User: How can a small protein grip a site made of loops and helix edges, where greasy side chains lie among charged groups and exposed backbone? The target is mouse glycine-N-acyltransferase-like protein 3 (Glyatl3), and the binder is an 80-residue minibinder.

Target: MLVLKCSTKLFILENMLKSHFPESLKVYGAVMNINRGNPFQKEVVLDSWPNFKVIITRREREAETDNLDHYTNAYAVFYKDIRAYQQLLEEHDVINWDQVFQIQGLQSELYAASKAVAKARLLDLDINLASFKAVHFSPVSSVPDHSFLTGPTPRLTYLSVSDADLLNRTWSRGGNQQCLRYLANLIACFPSVCVRDEKGNPVSWGITDQFATMCHGYTLPDHRRKGYSRLVALTLARKLQSRGFPSQGNVLDDNLASINLLKSVQAEFLPCRFHRLILTPAAFSRQAHL

Starting binder: SEPVEVYVVLKDPKGKVTEYIFEVSPEMSVREVLEFIAEFLGLDPSKFRLTFDGEPLPLDQPLSDLGIEPGAELRIERKE

Here is the predicted structure of the unmutated complex.
Amino acid sequence: MLVLKCSTKLFILENMLKSHFPESLKVYGAVMNINRGNPFQKEVVLDSWPNFKVIITRREREAETDNLDHYTNAYAVFYKDIRAYQQLLEEHDVINWDQVFQIQGLQSELYAASKAVAKARLLDLDINLASFKAVHFSPVSSVPDHSFLTGPTPRLTYLSVSDADLLNRTWSRGGNQQCLRYLANLIACFPSVCVRDEKGNPVSWGITDQFATMCHGYTLPDHRRKGYSRLVALTLARKLQSRGFPSQGNVLDDNLASINLLKSVQAEFLPCRFHRLILTPAAFSRQAHL
Amino acid sequence: SEPVEVYVVLKDPKGKVTEYIFEVSPEMSVREVLEFIAEFLGLDPSKFRLTFDGEPLPLDQPLSDLGIEPGAELRIERKE
Repeated sequence: MLVLKCSTKLFILENMLKSHFPESLKVYGAVMNINRGNPFQKEVVLDSWPNFKVIITRREREAETDNLDHYTNAYAVFYKDIRAYQQLLEEHDVINWDQVFQIQGLQSELYAASKAVAKARLLDLDINLASFKAVHFSPVSSVPDHSFLTGPTPRLTYLSVSDADLLNRTWSRGGNQQCLRYLANLIACFPSVCVRDEKGNPVSWGITDQFATMCHGYTLPDHRRKGYSRLVALTLARKLQSRGFPSQGNVLDDNLASINLLKSVQAEFLPCRFHRLILTPAAFSRQAHL
Repeated sequence: SEPVEVYVVLKDPKGKVTEYIFEVSPEMSVREVLEFIAEFLGLDPSKFRLTFDGEPLPLDQPLSDLGIEPGAELRIERKE
């Protein structure tokens, strides 16, 4: 086990990860943010350097201050060899298993391998798997064409931290204090796009997470069918591309509105899926029900 | 001072016009406003300029010195 702290090696790693797209995209996004001020206080764990078979990005232990904040306490994984992934996690204290947390990656064996590691370590935890389509926006080489707009002239801005409450209330997996703090931190640290009404209230938005993934796209019901969701998605994608980030996203199979939006902007569906594991120790699950 | 809203007009190569509203501070230099709008829209600011009433705006002057009032219409366009 090696914690890679050298800034020169971390920059080399960022470039090496490009040759492993799309499967490395979550780790790549985390490493890019580590190399650009490290606002989420993350670190890189490897099996070996430079000939690694496994890369895991994790929160620094000192930064893990809330055992229920699985939104922030998320691990991104890329492996060249699934057995090396299992071995690294079985033989070393890479993961803090004594919390609610996430494991994320773009490789199909991630769930089964992570479950096997938990069993080998005799851990009593629940693992919730969600699987998503993975998408990428093609590079934009010309001046934007926003002729699809049919509503009032859009007031384009960034989200502010005070807008996190609205995002928390409108997200199906939100509505709690951990999610509120998480969304506020994403807005404070990473790119966003927002359309506001005349009173300054957000009516359509999208943000970026700690893995440089476009997420939380939403338009208030009364402001739909004006082209704002397309404007937000395209503008955020261009913004990320201008900063050298991949413009990537994830969408559930049953989220037909978002799939149709992505098709309407000709986003490319990647030949892999995004896998998100939420791991809950049994003690925490029983407490949550009380 | 308080931020002001300006209209920003972008014309594509086919002659299609798109309009946006941006909130800017009057103390911002033209350079800062150009960099903000261009970055926000994913344009290379070194390849674009801001014009007002058909005239290029001087990069190193604040908007407040140039008579740019709330609701002013600026054009962001590619340099020659």

Reply: It has to cover nonpolar surface while finding partners for the polar groups it buries. All structures and binding outcomes here come from computation, not experiment. Each candidate is compared with its parent, the best design so far.

User: Binder Y7, E19 and I21 touch target T153, I21 also meets target R155 and pairs with the neighboring backbone, and binder L43 touches target P144. Is the Y7H, E19L, I21W, L43H candidate worse at binding than the parent?

Reply: Yes, it is predicted to be far worse, so the parent stays. No reliable bound arrangement emerges, and no single substitution can be blamed.

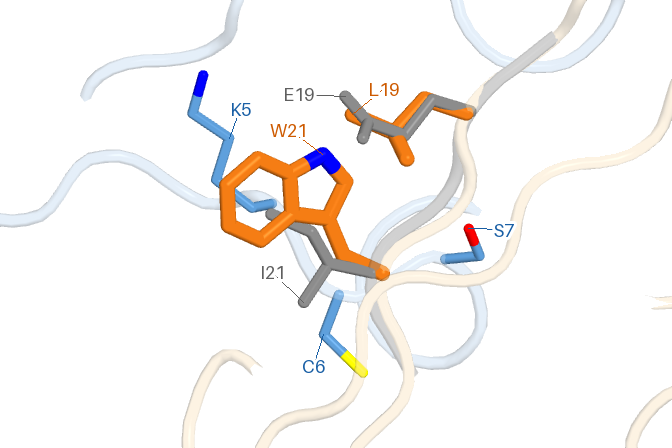
I21W and E19L near target K5, C6 and S7, with the old binder overlaid on the new pose, old side chains gray, new ones orange and target residues blue. Dashes in these pictures mark polar contacts in a single prediction; only those that persist from model to model count as bonds in the text.

User: Binder D12 sits near target D145, K11 grazes target V143, and binder K14, V17 and I76 make no lasting contact. Is K11T, D12I, K14N, V17T, I76V an improvement or a regression?

Reply: A predicted improvement, and all five carry forward. I12, on the first strand, rests against target V143 and D145, while binder E39 gains a salt bridge to target K239. Removing repulsion between two aspartates plausibly helps, though that change is not isolated.

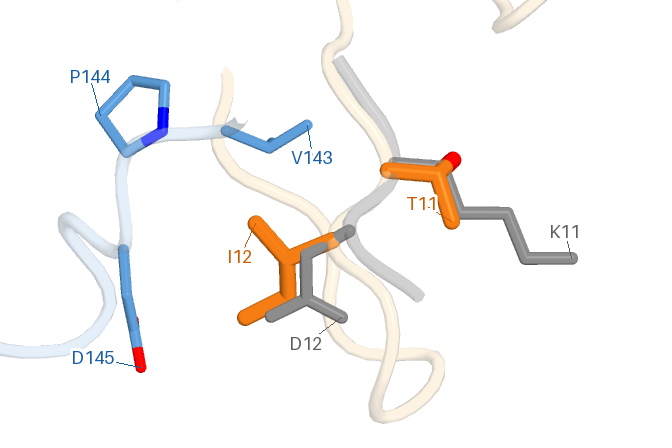
D12I and K11T beside target V143, P144 and D145.

User: Binder F22 touches target L156, E39 pairs with target K239 and R243, F40 covers target L156 through Y158, and F48 meets target V143. Suppose F22M, E39W, F40M and F48V are introduced. What happens to binding?

Reply: Probably little change, and the parent stays. M40 keeps those contacts, W39 trades salt bridges for packing against target Y158 and R243, M22 loosens and V48 loses touch. Gains may offset losses.

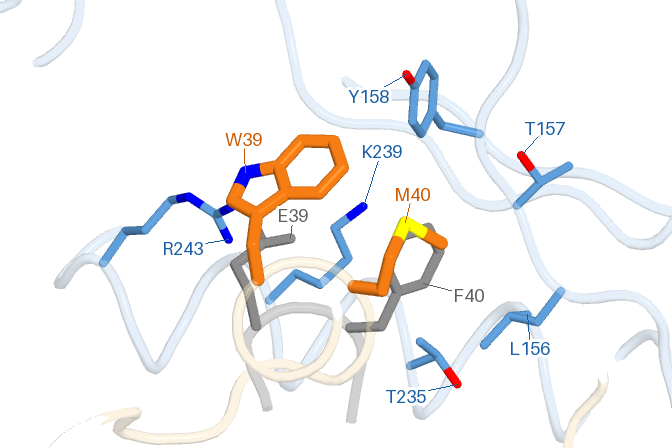
F40M and E39W with target L156, Y158, K239 and R243.

User: On the binder's helix, F40 covers target L156 through Y158, and L41's backbone hydrogen-bonds to target R238. Binder R78 has no steady partner. Does F40S, L41Q, R78S lose affinity?

Reply: Yes, predicted affinity falls sharply, and the candidate is dropped. Its placement is uncertain. Swapping two hydrophobic side chains for polar ones may undermine the interface or the binder's own fold.

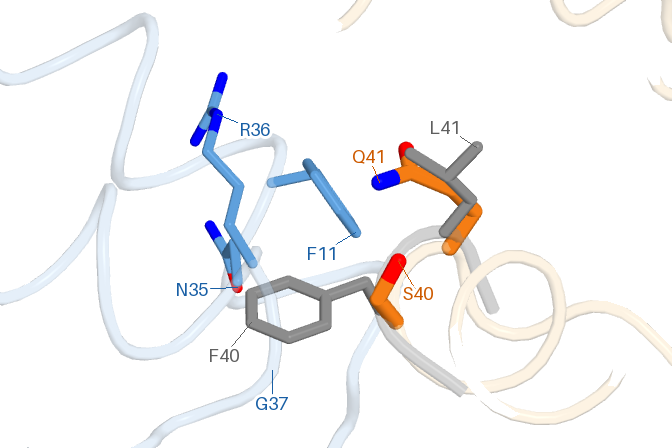
F40S and L41Q near target F11, N35 and R36, with the old binder overlaid on the new pose.

User: Binder N14 grazes target D145, K16 grazes target S147, L41 has that backbone bond, and T17 and V76 lack steady contacts. Is N14D, K16R, T17E, L41F, V76I worse than the parent?

Reply: No, it is predicted to bind better and becomes the parent. F41 lies against target P144, H146 and L156, and R16 hydrogen-bonds to target S147. The ring may help by spanning two stretches of the target loop, but its share of the gain is unknown.

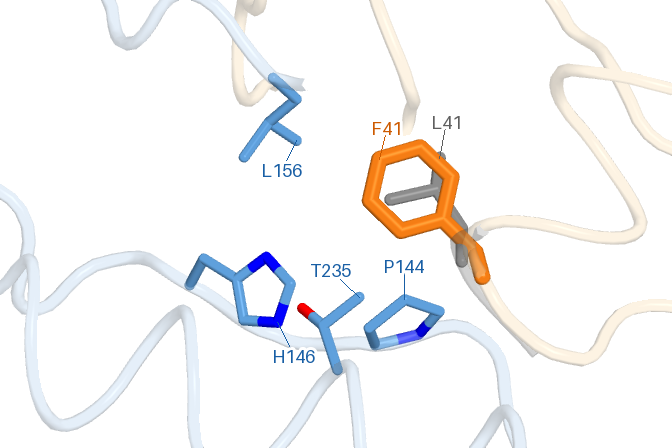
L41F among target P144, H146, L156 and T235.

User: Binder I12 touches target D145, and E19 touches target T153. Is I12L with E19Y an improvement or a regression?

Reply: A predicted regression, so neither is kept. L12 adds target V143, and Y19 reaches target H146, which binder Y20 and F41 both relinquish. The new contacts may displace more useful ones.

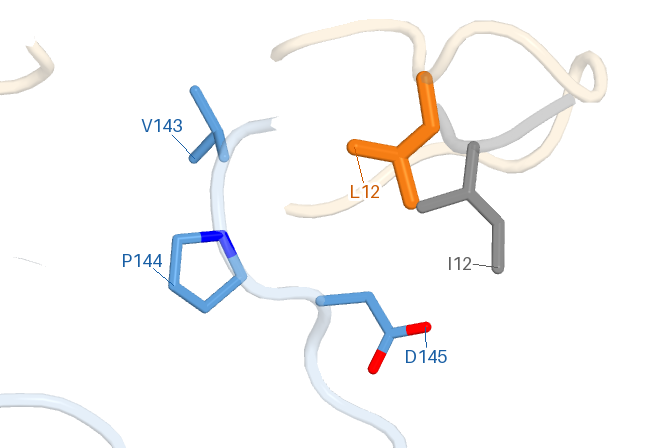
I12L beside target V143, P144 and D145.

User: Binder T18, on the second strand, only brushes target H146, S147 and L149. Suppose T18P is introduced. What happens?

Reply: Binding probably weakens greatly, and the parent stays. P18 touches target H146, but binder E5 and Y7 lose their packing against target R155 and T153. Proline lacks a backbone NH and restricts the chain, so it likely distorts the strand that pairs with the target.

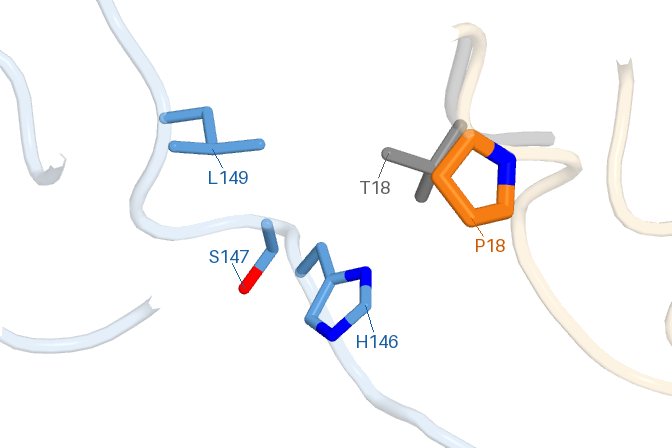
T18P beside target H146, S147 and L149.

User: Binder Y7 rests on target T153, and I12 on target D145. Does Y7W with I12V lose affinity?

Reply: No, predicted affinity is preserved, though neither is adopted. Both new residues keep the same partners, and contacts gained and lost elsewhere may balance.

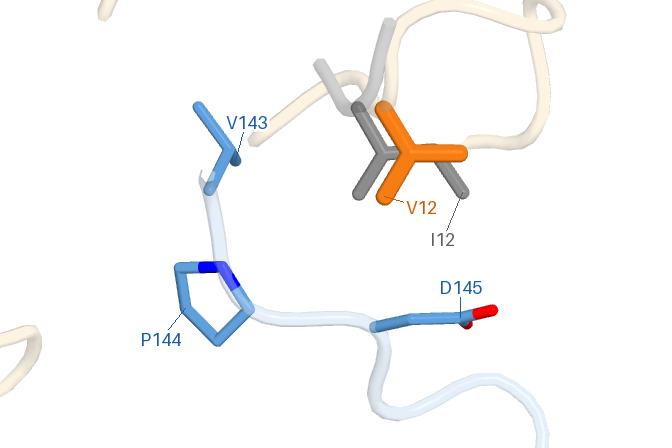
I12V beside target V143, P144 and D145.

User: Binder V9 and E17 have no steady target contact, while I12 meets target D145. Is V9R, I12V, E17T worse at binding?

Reply: No, it is computed to be equivalent, and the parent stands. R9 and T17 stay clear of the target, while V12 still reaches target D145, suggesting that isoleucine's extra carbon is dispensable.

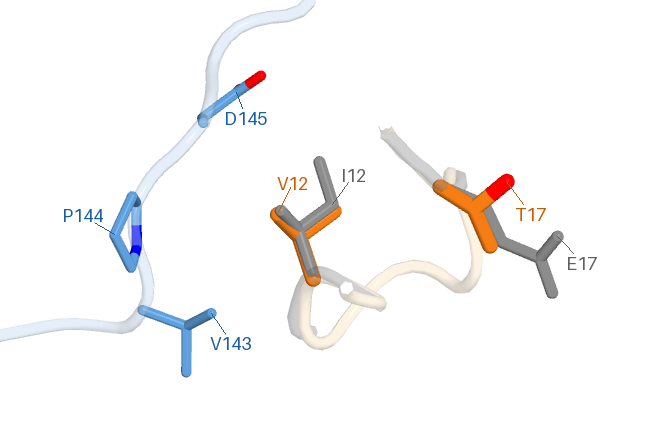
I12V and E17T with target V143, P144 and D145.

User: Is I12T alone, at that same contact with target D145, an improvement or a regression?

Reply: A slight predicted improvement, and it carries forward. T12 still lies against target D145. Threonine keeps the branched shape and may suit an acidic neighbor better, but no new hydrogen bond appears to explain the gain.

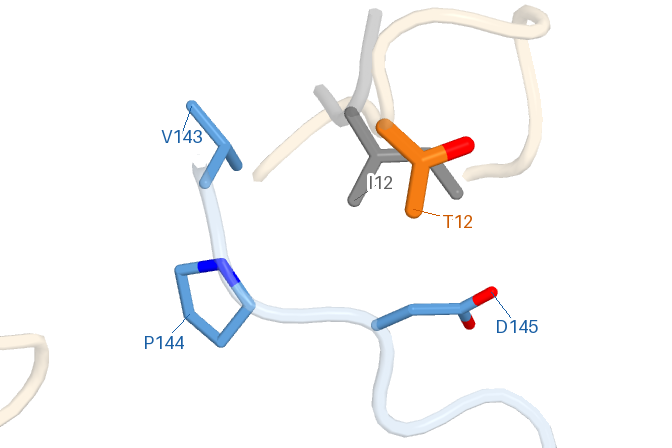
I12T beside target V143, P144 and D145.

User: Binder T12 touches target D145, and D14, in a binder loop, has no steady partner. Suppose T12V and D14K are introduced. What follows?

Reply: Probably little change in binding, so the parent remains. V12 keeps the contact and K14 finds none, which may be why reversing the charge matters little.

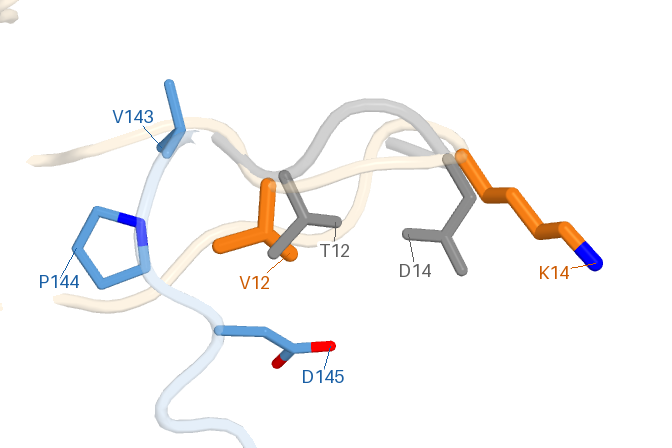
T12V and D14K with target V143, P144 and D145.

User: Binder T12 meets target D145, and L43 meets target V143. Does T12K with L43W lose affinity?

Reply: Yes, modelled affinity is lost, and both are discarded. K12 forms a salt bridge with target D145, and W43 engages target S142 and P144, but binder E5, L10 and E39 lose some packing. Either larger side chain might shift how the binder sits.

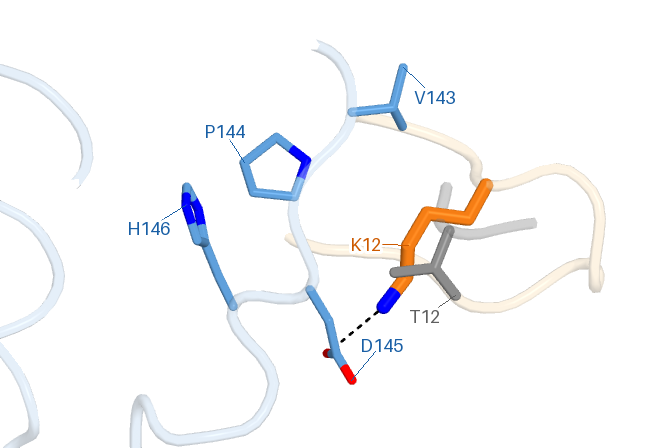
T12K beside target V143, P144, D145 and H146.

User: Binder E39 leans on target K239 and forms a salt bridge with target R243. Is E39D worse than the parent?

Reply: No, its predicted binding is equivalent, and E39 stays. D39 pairs with both basic residues and hydrogen-bonds to target Y158. Either acid seems to suit this patch, and the extra bonds bring no clear gain.

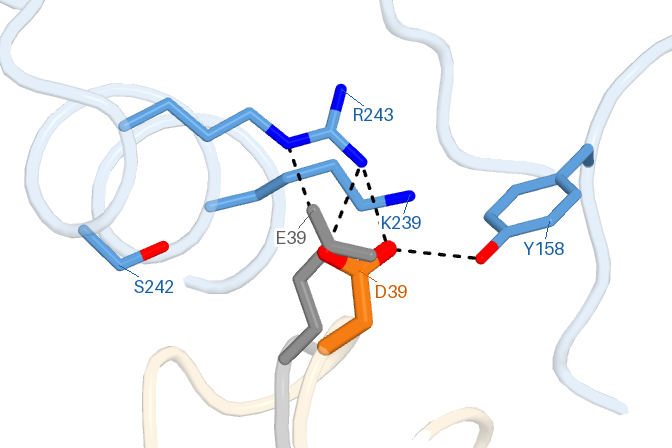
E39D among target Y158, K239, S242 and R243.

User: Binder V4 and E73 make no lasting target contact, and T12 touches target D145. Is V4I, T12V, E73T an improvement or a regression?

Reply: Neither; it is predicted to perform on par, and the parent is kept. V12 holds the same contact while I4 and T73 remain off the interface, which likely explains the tie.

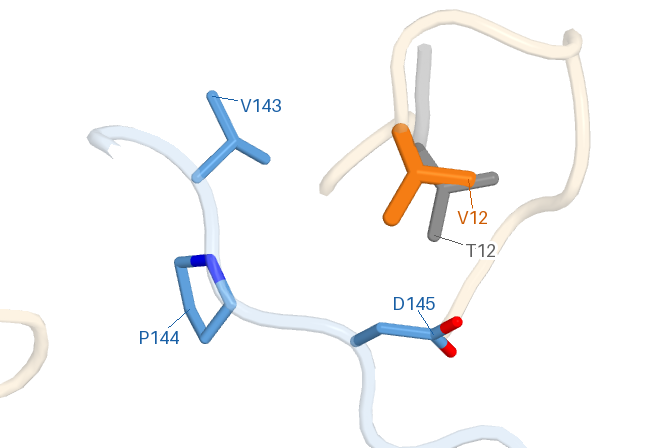
T12V beside target V143, P144 and D145.

User: Which design comes out best, and what does this target want?

Reply: The I12T candidate, predicted to bind far better than the start. Its net substitutions are K11T, D12T, K14D, K16R, V17E and L41F.

Final binder: SEPVEVYVVLTTPDGRETEYIFEVSPEMSVREVLEFIAEFFGLDPSKFRLTFDGEPLPLDQPLSDLGIEPGAELRIERKE

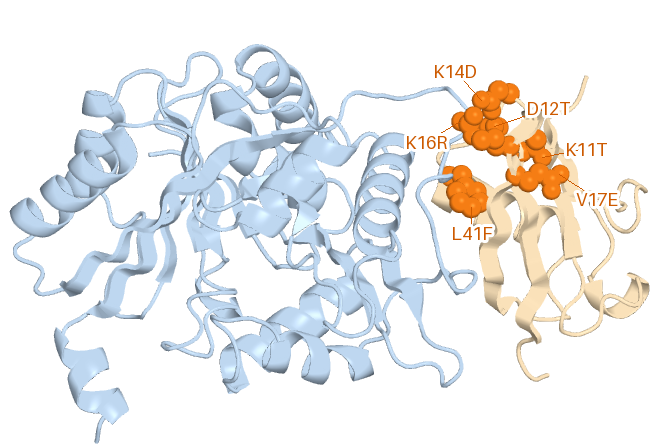
The final complex, with the target pale blue, the binder pale orange and side chains that differ from the start as orange spheres.

The predictions favor an undistorted second strand, with binder I21 pairing with the backbone of target P154 and L156, and binder Y20 engaging target H146. On the helix, they favor large hydrophobic side chains: F40 against target L156, T157 and T235, and F41 across target P144, H146 and L156. Nonpolar binder L10, L43 and F48 cover target V143.

Around that core, binder E5, R16 and E39 meet the opposite charges of target R155, D145 and R243, respectively. Binder position 12 does best with a side chain branched near the backbone, threonine narrowly ahead of isoleucine and valine comparable.

The predictions argue most directly against proline at binder position 18. With less certainty, because these substitutions come in groups, they also disfavor an acid at 12, polar residues at 40 and 41, and bulky additions that cost existing contacts.